The target is intron-associated endonuclease 1 from Enterobacteria phage T4.

Target sequence: MKSGIYQIKNTLNNKVYVGSAKDFEKAWKRHFKDLEKGCHSSIKLQRSFNKHGNVFECSILEEIPYEKDLIIERENFWIKELNSKINGYNIADATFG

Starting minibinder sequence: SKKKKRIYRRQKRLFRRFKKIYKKKGKKSPELEEILKHLYKNHKHTLKRIRDGEDDEDDQERAVNHLAKLLDLAEKGELNVD

Structure prediction before any mutation:
């Protein structure tokens, strides 16, 4: 089980979705299951998946312990660094309820 | 579990909030209506996963938190999906 911050990249235009996970592989499987069902939480990513099909690649941005404050801080760092809210598929910053 | 029940109740409260936003604002804006219909679809899917125990409770909590944030942005007119 590996944890940290990851990206899902559209290989046609290099736009990314940034996320975090306790287990990267489980999170990636969940993303594609949701996209295939048409019910992904990011309508931006869903629209891209519907239009282009599965042209997406997952990769690790940063492997870190799954600690709530650290994960949120680093996820928001990468969202800003990769500009994924403006030029990518994130709609909101990493969230607490 | 206790955490699972708390997450489930919170998800159900978001469903009521979603219906309120949809009725008040969504019907008057085709773009917002499309976004809200999509979020509703995600909400139903998330609720089913929680009920069926398909995810780790931490993953379930983060999904609910994310939906709550998206609904907050939609209510404020700050949701950017372009």
């Amino acid at each position: 089980m590996k944890s940290g911050i990851y990206q899902i990249k559209n290989t046609l235009n290099n736009k990314v979705y940034v996320g975090s996970a306790k287990d990267f592989e489980k999170a990636w499987k969940r993303h594609f299951k949701d996209l295939e069902k048409g019910c992904h939480s990011s309508i931006k990513l869903q629209r891209s998946f519907n239009k282009h099909g599965n042209v997406f690649e997952c990769s690790i941005l940063e492997e870190i312990p799954y600690e709530k404050d650290l994960i949120i801080e680093r996820e928001n760092f990468w969202i800003k660094e990769l500009n994924s809210k403006i030029n990518g598929y994130n709609i909101a910053d990493a969230t607490f309820g | 579990s206790k955490k699972k029940k708390r997450i489930y109740r919170r998800q159900k409260r978001l469903f009521r909030r979603f219906k309120k936003i949809y009725k008040k604002k969504g019907k008057k804006s085709p773009e917002l209506e499309e976004i809200l219909k999509h979020l509703y679809k995600n909400h139903k899917h998330t609720l089913k996963r929680i009920r069926d125990g398909e995810d780790d409770e931490d993953d379930q909590e983060r999904a609910v938190n994310h939906l709550a944030k998206l609904l907050d942005l939609a209510e404020k007119g700050e949701l950017n999906v372009d």

All structures and outcomes here come from prediction, and no affinity has been measured.

Q: What does Glu34Asn, in the binder's second helix, do to the starting design?

A: Predicted affinity stays about the same, and the mutation is set aside. Glu34 forms a salt bridge with the target's Arg47, whereas the shorter, neutral asparagine only grazes the target's Ile43. This charge pair appears to be dispensable.

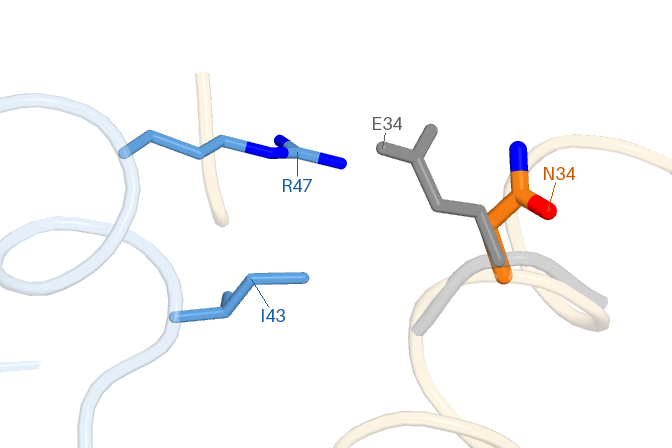
Close-up of Glu34Asn with the target's Ile43 and Arg47, showing the old side chain in gray, the new one in orange and target residues in blue. These views use one predicted model apiece and draw its polar contacts as dashes; the discussion ignores those that don't recur across predictions.

Q: How does Val81Glu, in the binder's C-terminal loop, compare with the starting design?

A: It is a poorer predicted binder and is dropped. Valine rests against the target's Ile43 and Ile91, and its backbone hydrogen-bonds to Arg47. Glutamate trades all of this for a salt bridge with Arg47, which apparently cannot repay the loss of nonpolar packing.

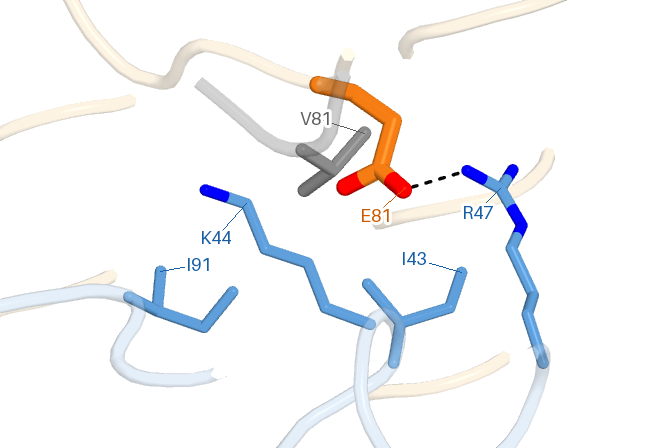
Close-up of Val81Glu with the target's Ile43, Lys44, Arg47 and Ile91.

Q: What follows from making His45Asn in the second helix of the starting design?

A: Computed binding goes up, and this mutant becomes the best design so far. Histidine hydrogen-bonds to the target's Asp34 and lies against its Lys37 and Cys39. Asparagine keeps the hydrogen bond and the Cys39 contact but no longer packs against Lys37. The smaller amide may fit more comfortably, though the contacts alone do not explain the gain.

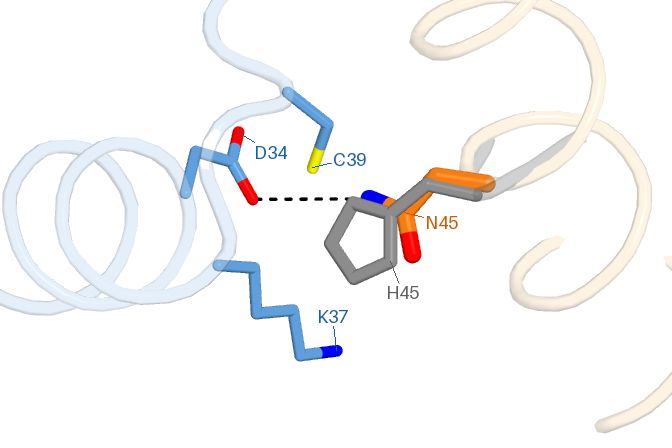
Close-up of His45Asn with the target's Asp34, Lys37 and Cys39.

Q: With Asn45 in place, what is the effect of Arg62Lys in the third helix?

A: There is no clear change in predicted affinity, so arginine stays. It hydrogen-bonds to the target's Ser20 and Tyr66, pairs with Glu75 and leans on Phe96. Lysine instead bonds to the Ser20 backbone and touches Gly97. Elsewhere, the binder's Asp59 gains a salt bridge to the target's Lys26, and the backbone of the binder's Val81 bonds to Arg47. These new contacts may offset those lost.

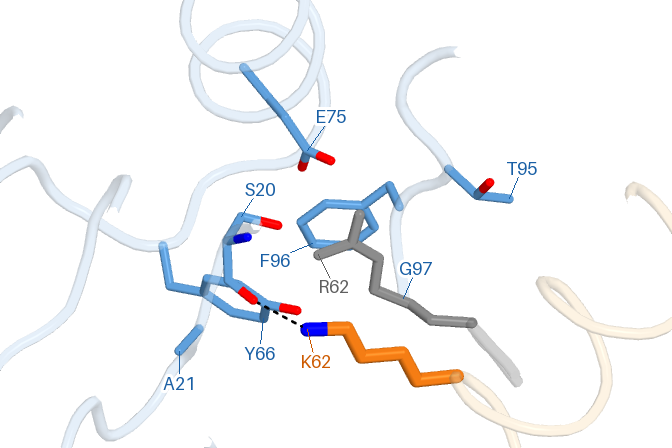
Close-up of Arg62Lys with target residues including Ser20, Tyr66, Glu75, Phe96 and Gly97.

Q: What happens with Asp82Glu, at the binder's C-terminus?

A: Computed binding holds level, and the mutation is not kept. Both acids merely brush the target's Lys44, so the extra methylene finds little to do. A backbone hydrogen bond from the neighbouring Val81 to the target's Arg47 appears without evident benefit.

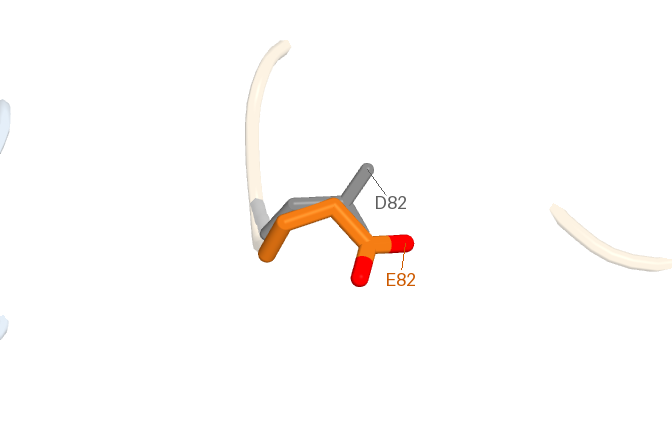
Close-up of Asp82Glu, with no target residue near enough to be drawn.

Q: How does the best design so far respond to Asn42Asp in the second helix?

A: The result is a large predicted loss, and the mutant is discarded. Both residues sit against the target's Ser41, but only asparagine hydrogen-bonds to the backbone of Cys39. Aspartate has nearly the same shape yet cannot donate a hydrogen bond, so it probably leaves a negative charge facing a backbone carbonyl. Farther away, the target's Lys68 gains a salt bridge with the binder's Asp58 but also comes near the like-charged Lys3 of the binder.

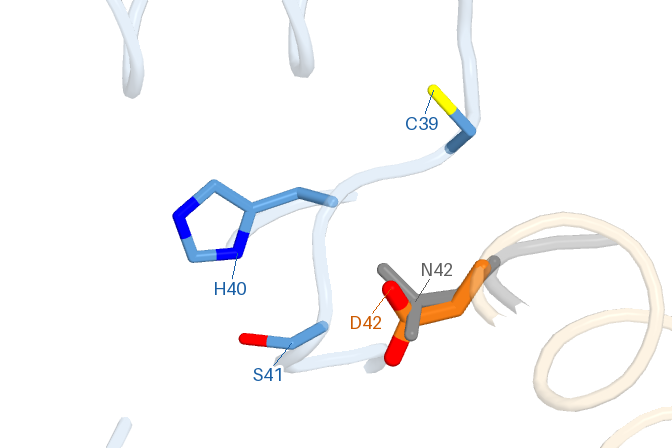
Close-up of Asn42Asp with the target's Cys39, His40 and Ser41.

Q: What does Asp55Glu do in the loop between the second and third helices?

A: Predicted affinity is essentially unchanged, and Asp55 remains. Either acid forms a salt bridge with the target's Arg30. The longer glutamate also packs against that arginine, while the binder's Lys41 loses its packing on the target's Cys39. The loop seems to accept either length.

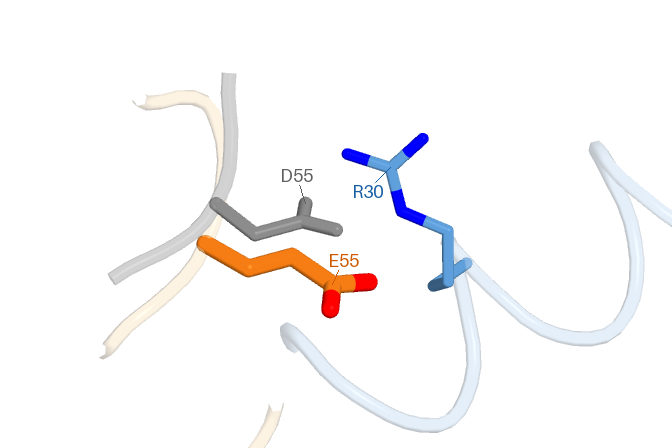
Close-up of Asp55Glu with the target's Arg30.

Q: How does Asp58Pro, near the start of the third helix, fare?

A: It is about as good a predicted binder as the best design so far, which stands. The aspartate's salt bridge to the target's Lys22 gives way to faint proline contacts with Lys22 and Tyr66. Proline is often tolerated in the first turn of a helix, and the lost charge pair seems to contribute little.

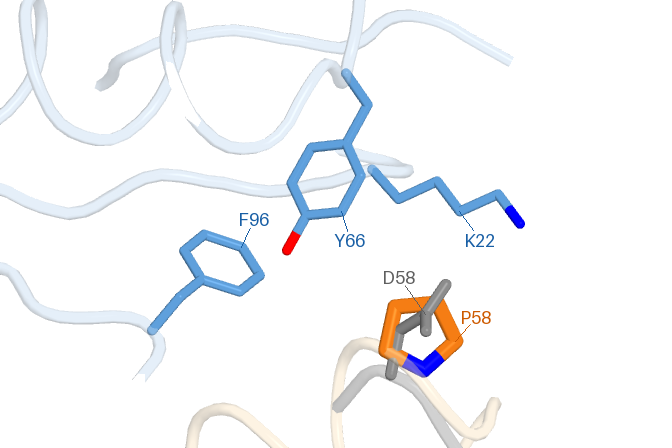
Close-up of Asp58Pro with the target's Lys22, Tyr66 and Phe96.

Q: What comes of Lys69Asn, farther along the third helix?

A: Computed binding hardly moves, and lysine is retained. In this design it only skims the target's Ala92, and asparagine likewise skims Ala92, Asp93 and Thr95. Neither engages firmly, which probably explains the indifference.

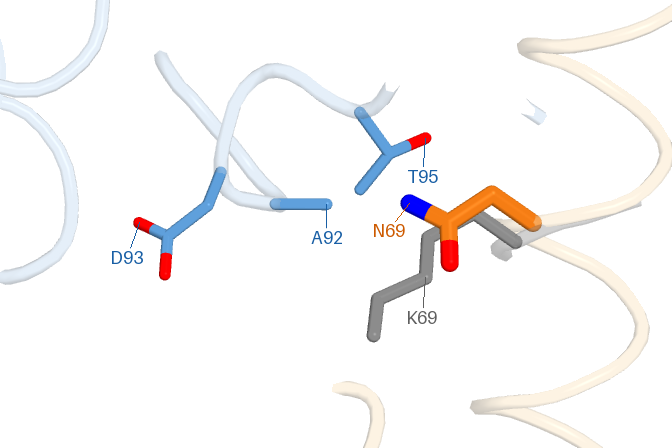
Close-up of Lys69Asn with the target's Ala92, Asp93 and Thr95.

Q: What is expected of Lys41Leu in the second helix?

A: It is expected to reduce affinity and is not adopted. Lysine lies along the target's Gly38 and Cys39 and hydrogen-bonds to the Gly38 backbone. Leucine cannot make that bond and scarcely reaches either residue, suggesting that a long side chain with a polar tip suits this spot. Other contacts shift too, including the loss of the binder's Arg62 links to the target's Ser20 and Glu75, so the cause may not be wholly local.

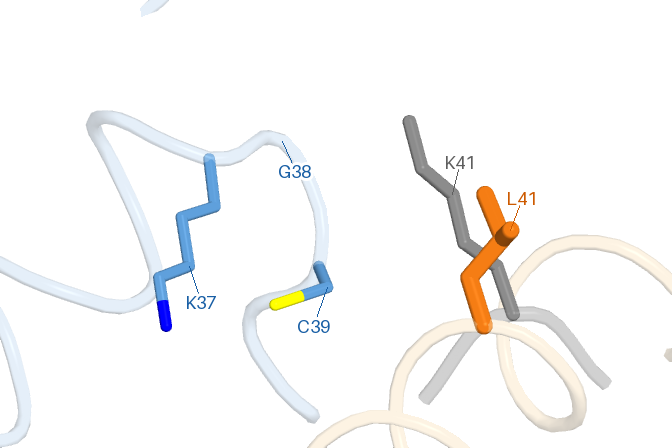
Close-up of Lys41Leu with the target's Lys37, Gly38 and Cys39.

Q: How does His38Tyr, one helical turn earlier, affect the design?

A: Predicted affinity decreases, so histidine stays. It nestles against the target's Cys39, Ile43 and Gln46 and hydrogen-bonds to the His40 backbone. Tyrosine makes all these contacts too, adding packing on His40 and a hydrogen bond to Gln46. The contacts therefore do not explain the loss, although the larger ring may be harder to accommodate.

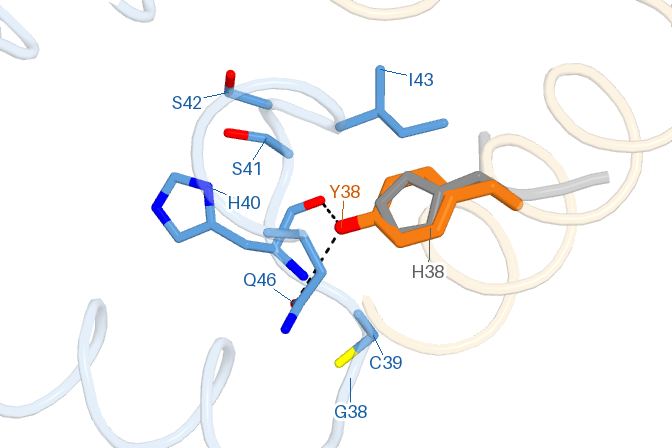
Close-up of His38Tyr with target residues including Cys39, His40, Ile43 and Gln46.

Q: What difference, if any, does Glu61Gln make in the third helix?

A: The prediction shows neither gain nor loss, and the mutation is left out. Neither residue has a lasting contact with the target. The neighbouring Arg62 loses its links to the target's Ser20 and Glu75 at no apparent cost, which suggests that their loss was not what hurt Lys41Leu.

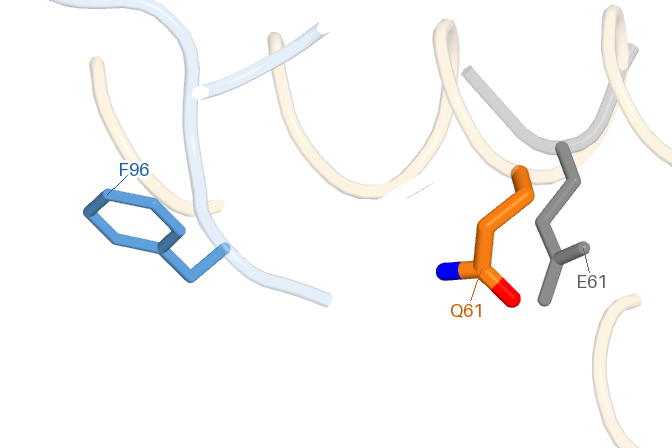
Close-up of Glu61Gln with the target's Phe96.

Q: What is the outcome of Lys41Ile in the second helix?

A: Computed binding goes down, and Lys41 is kept. Isoleucine still packs against the target's Cys39 but gives up both the packing and the hydrogen bond at Gly38. Gains elsewhere, such as a hydrogen bond from the binder's His66 to the target's Thr95, do not make up the difference. As with leucine, a branched nonpolar side chain seems a poor match for this stretch of target backbone.

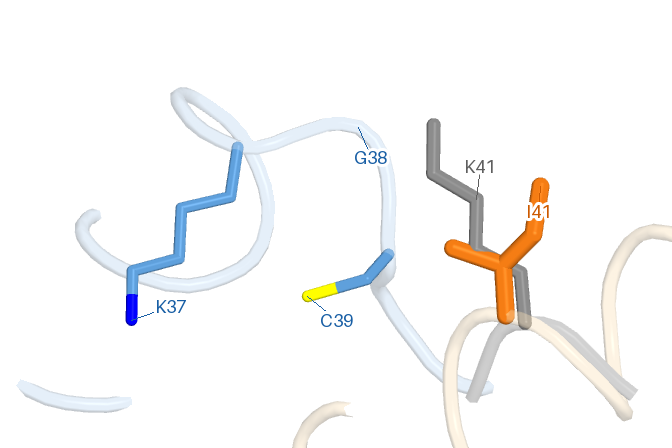
Close-up of Lys41Ile with the target's Lys37, Gly38 and Cys39.

Q: How does Val81Arg in the C-terminal loop turn out?

A: This mutant is a far poorer predicted binder and is abandoned. In the best design so far, valine fits against the target's Ile43, Lys44 and Ile91. Arginine retains only a glancing contact with Lys44, though the binder's Leu73 now packs against Ile91. Since glutamate also lost ground here, the site appears to favor a compact nonpolar residue over either charge. The nearby Lys44 and Arg47 of the target may make a positive charge especially unwelcome.

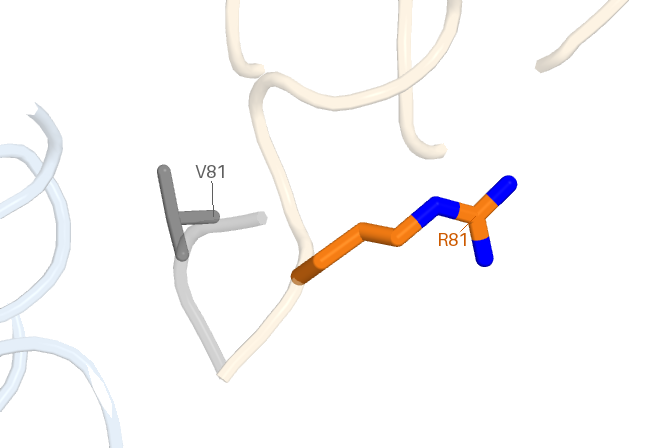
Close-up of Val81Arg, with the old binder laid onto the new pose and no target residue near enough to be drawn.

Q: What does Leu73Ile bring to the third helix?

A: It brings a predicted loss and is not carried forward. Leucine lightly touches the target's Ile91 and Ala92. Isoleucine packs more firmly on Ala92 but leaves Ile91, while the binder's Leu70 picks up the target's Ser41. These shifts offer no clear explanation. Isoleucine branches next to the backbone, which may suit the helix less well.

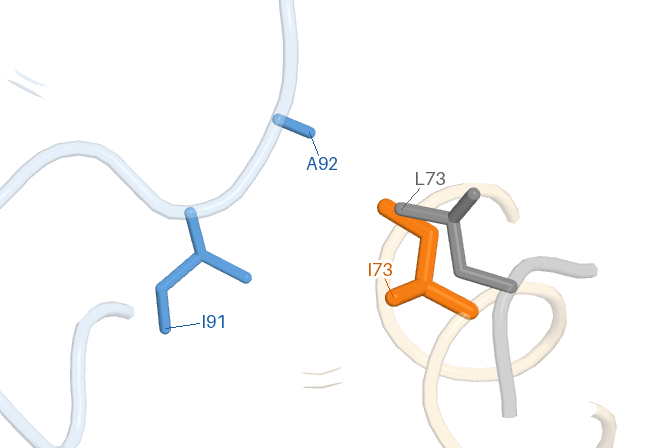
Close-up of Leu73Ile with the target's Ile91 and Ala92.

Q: What happens with Asn42His in the second helix?

A: Predicted affinity increases, making this the best design so far, with His42 joining Asn45. Histidine preserves both the hydrogen bond to the target's Cys39 backbone and the packing on Ser41. It can donate a hydrogen bond, as asparagine can and aspartate cannot, which fits all three residues seen here.

Its advantage over asparagine is less clear and may lie in changes elsewhere. The binder's Glu34, Asp59 and Arg62 gain contacts with the target's Ile43, Lys26 and Tyr66, respectively, while Asp58 lets go of Lys22 and Arg62 of Ser20 and Glu75. Much the same shifts accompanied Lys41Leu, however, so they are unlikely to be the whole reason.

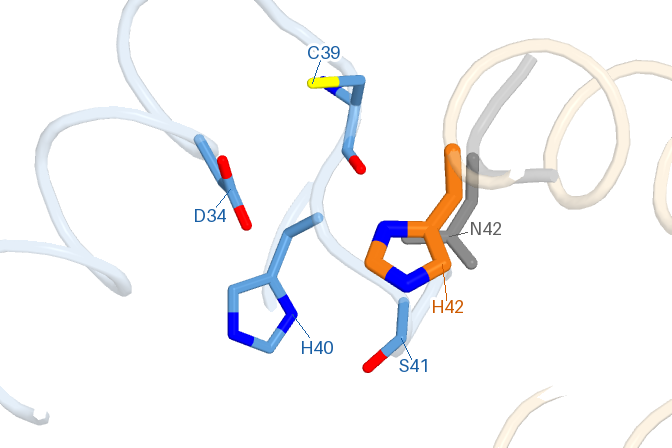
Close-up of Asn42His with the target's Asp34, Cys39, His40 and Ser41.

Q: With His42 and Asn45 in place, how does Leu39Tyr in the second helix compare?

A: Computed binding falls, so Leu39 stays. Leucine only grazes the target's Ser41, and tyrosine packs against it. Although a few other contacts form, the binder's Arg62 loses its packing on the target's Tyr66 and Phe96, and the binder's His66 loses its hydrogen bond to Thr95. The bulkier ring may gain its own contact by displacing the third helix.

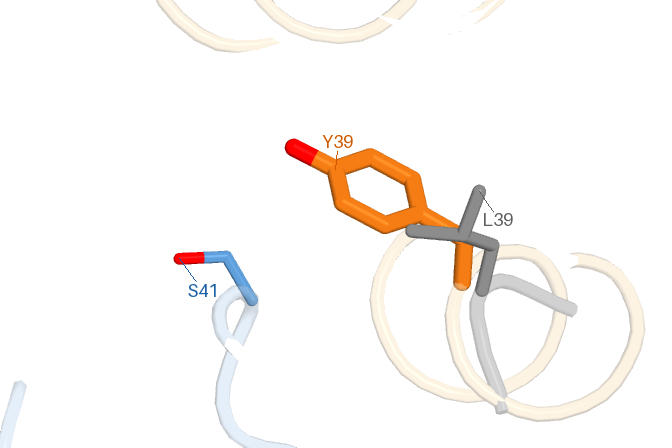
Close-up of Leu39Tyr with the target's Ser41.

Q: What is the effect of Asn80Trp in the C-terminal loop?

A: It is expected to reduce affinity sharply and is rejected. Asparagine hydrogen-bonds to the backbone of the target's Lys85 and packs against Lys85 and Ile91, while its own backbone bonds to that of Ile91. Tryptophan holds no stable contact at all, and the binder's His66 also loses Thr95 and Gly97 on the target. The large indole probably cannot fit where the small amide secures the loop.

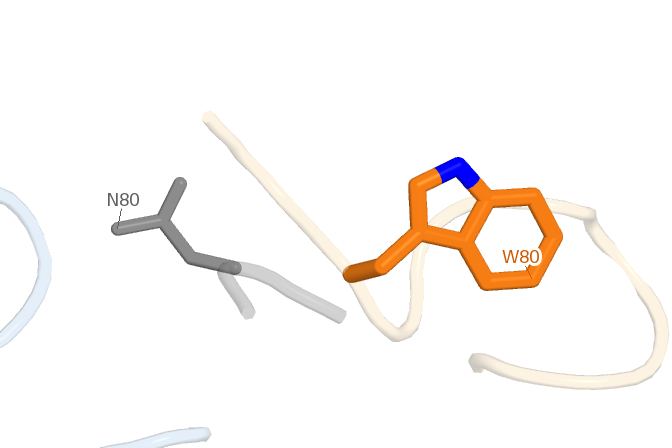
Close-up of Asn80Trp, with the old binder laid onto the new pose and no target residue near enough to be drawn.

Q: How does Gln11Met, in the first helix, affect the best design so far?

A: It yields a predicted gain and is kept. Neither residue makes a persistent contact with the target, so the contacts do not explain the result. Methionine might act indirectly, through the binder's own packing. The gain comes even though the binder's Lys41 loses its hydrogen bond to the target's Gly38 and the binder's His66 stops packing on Thr95. That bond alone may therefore not account for the preference for lysine at position 41.

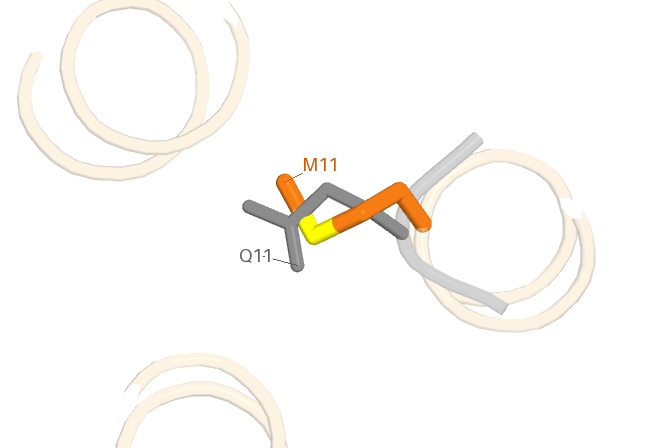
Close-up of Gln11Met, with no target residue near enough to be drawn.

The best design overall is Gln11Met + Asn42His + His45Asn. It is a far better predicted binder than the starting design, and its interface is modelled with confidence.

Final sequence: SKKKKRIYRRMKRLFRRFKKIYKKKGKKSPELEEILKHLYKHHKNTLKRIRDGEDDEDDQERAVNHLAKLLDLAEKGELNVD

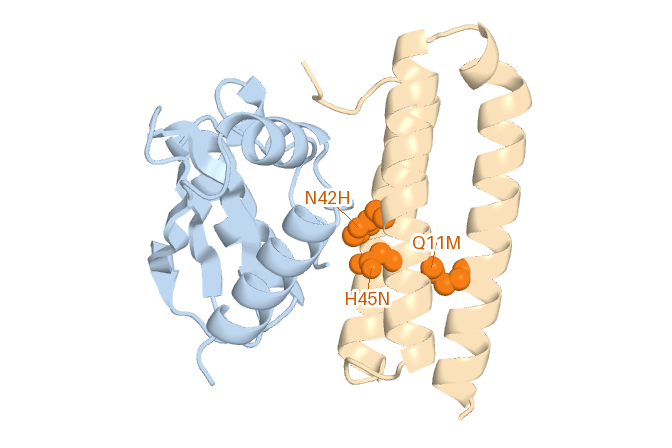
The whole final complex, with the target in pale blue, the binder in pale orange and the side chains that differ from the start as orange spheres.

The predictions favor a binder that holds two parts of this target. One is the stretch from Asp34 to Gln46, met by the binder's second helix. Here position 42 needs a hydrogen-bond donor for the target's Cys39 backbone, with histidine preferred to asparagine and aspartate strongly disfavored. Position 45 does better with asparagine than histidine facing the target's Asp34. Histidine is preferred to tyrosine at 38, and lysine to leucine or isoleucine at 41.

The other is the nonpolar patch at the target's Ile43 and Ile91. The predictions favor a small polar Asn80 and a compact hydrophobic Val81 on the binder, with its Leu70 and Leu79 also resting on Ile91. Leucine is preferred at binder positions 39 and 73 over the replacements tried, and methionine at 11, away from the interface.

The salt bridges from binder positions 34, 58 and 62 can each be lost with little change in predicted affinity. What the predictions advise against is charge at 81, an acid at 42, and bulky aromatics at 38, 39 or 80, even where a larger side chain adds contacts.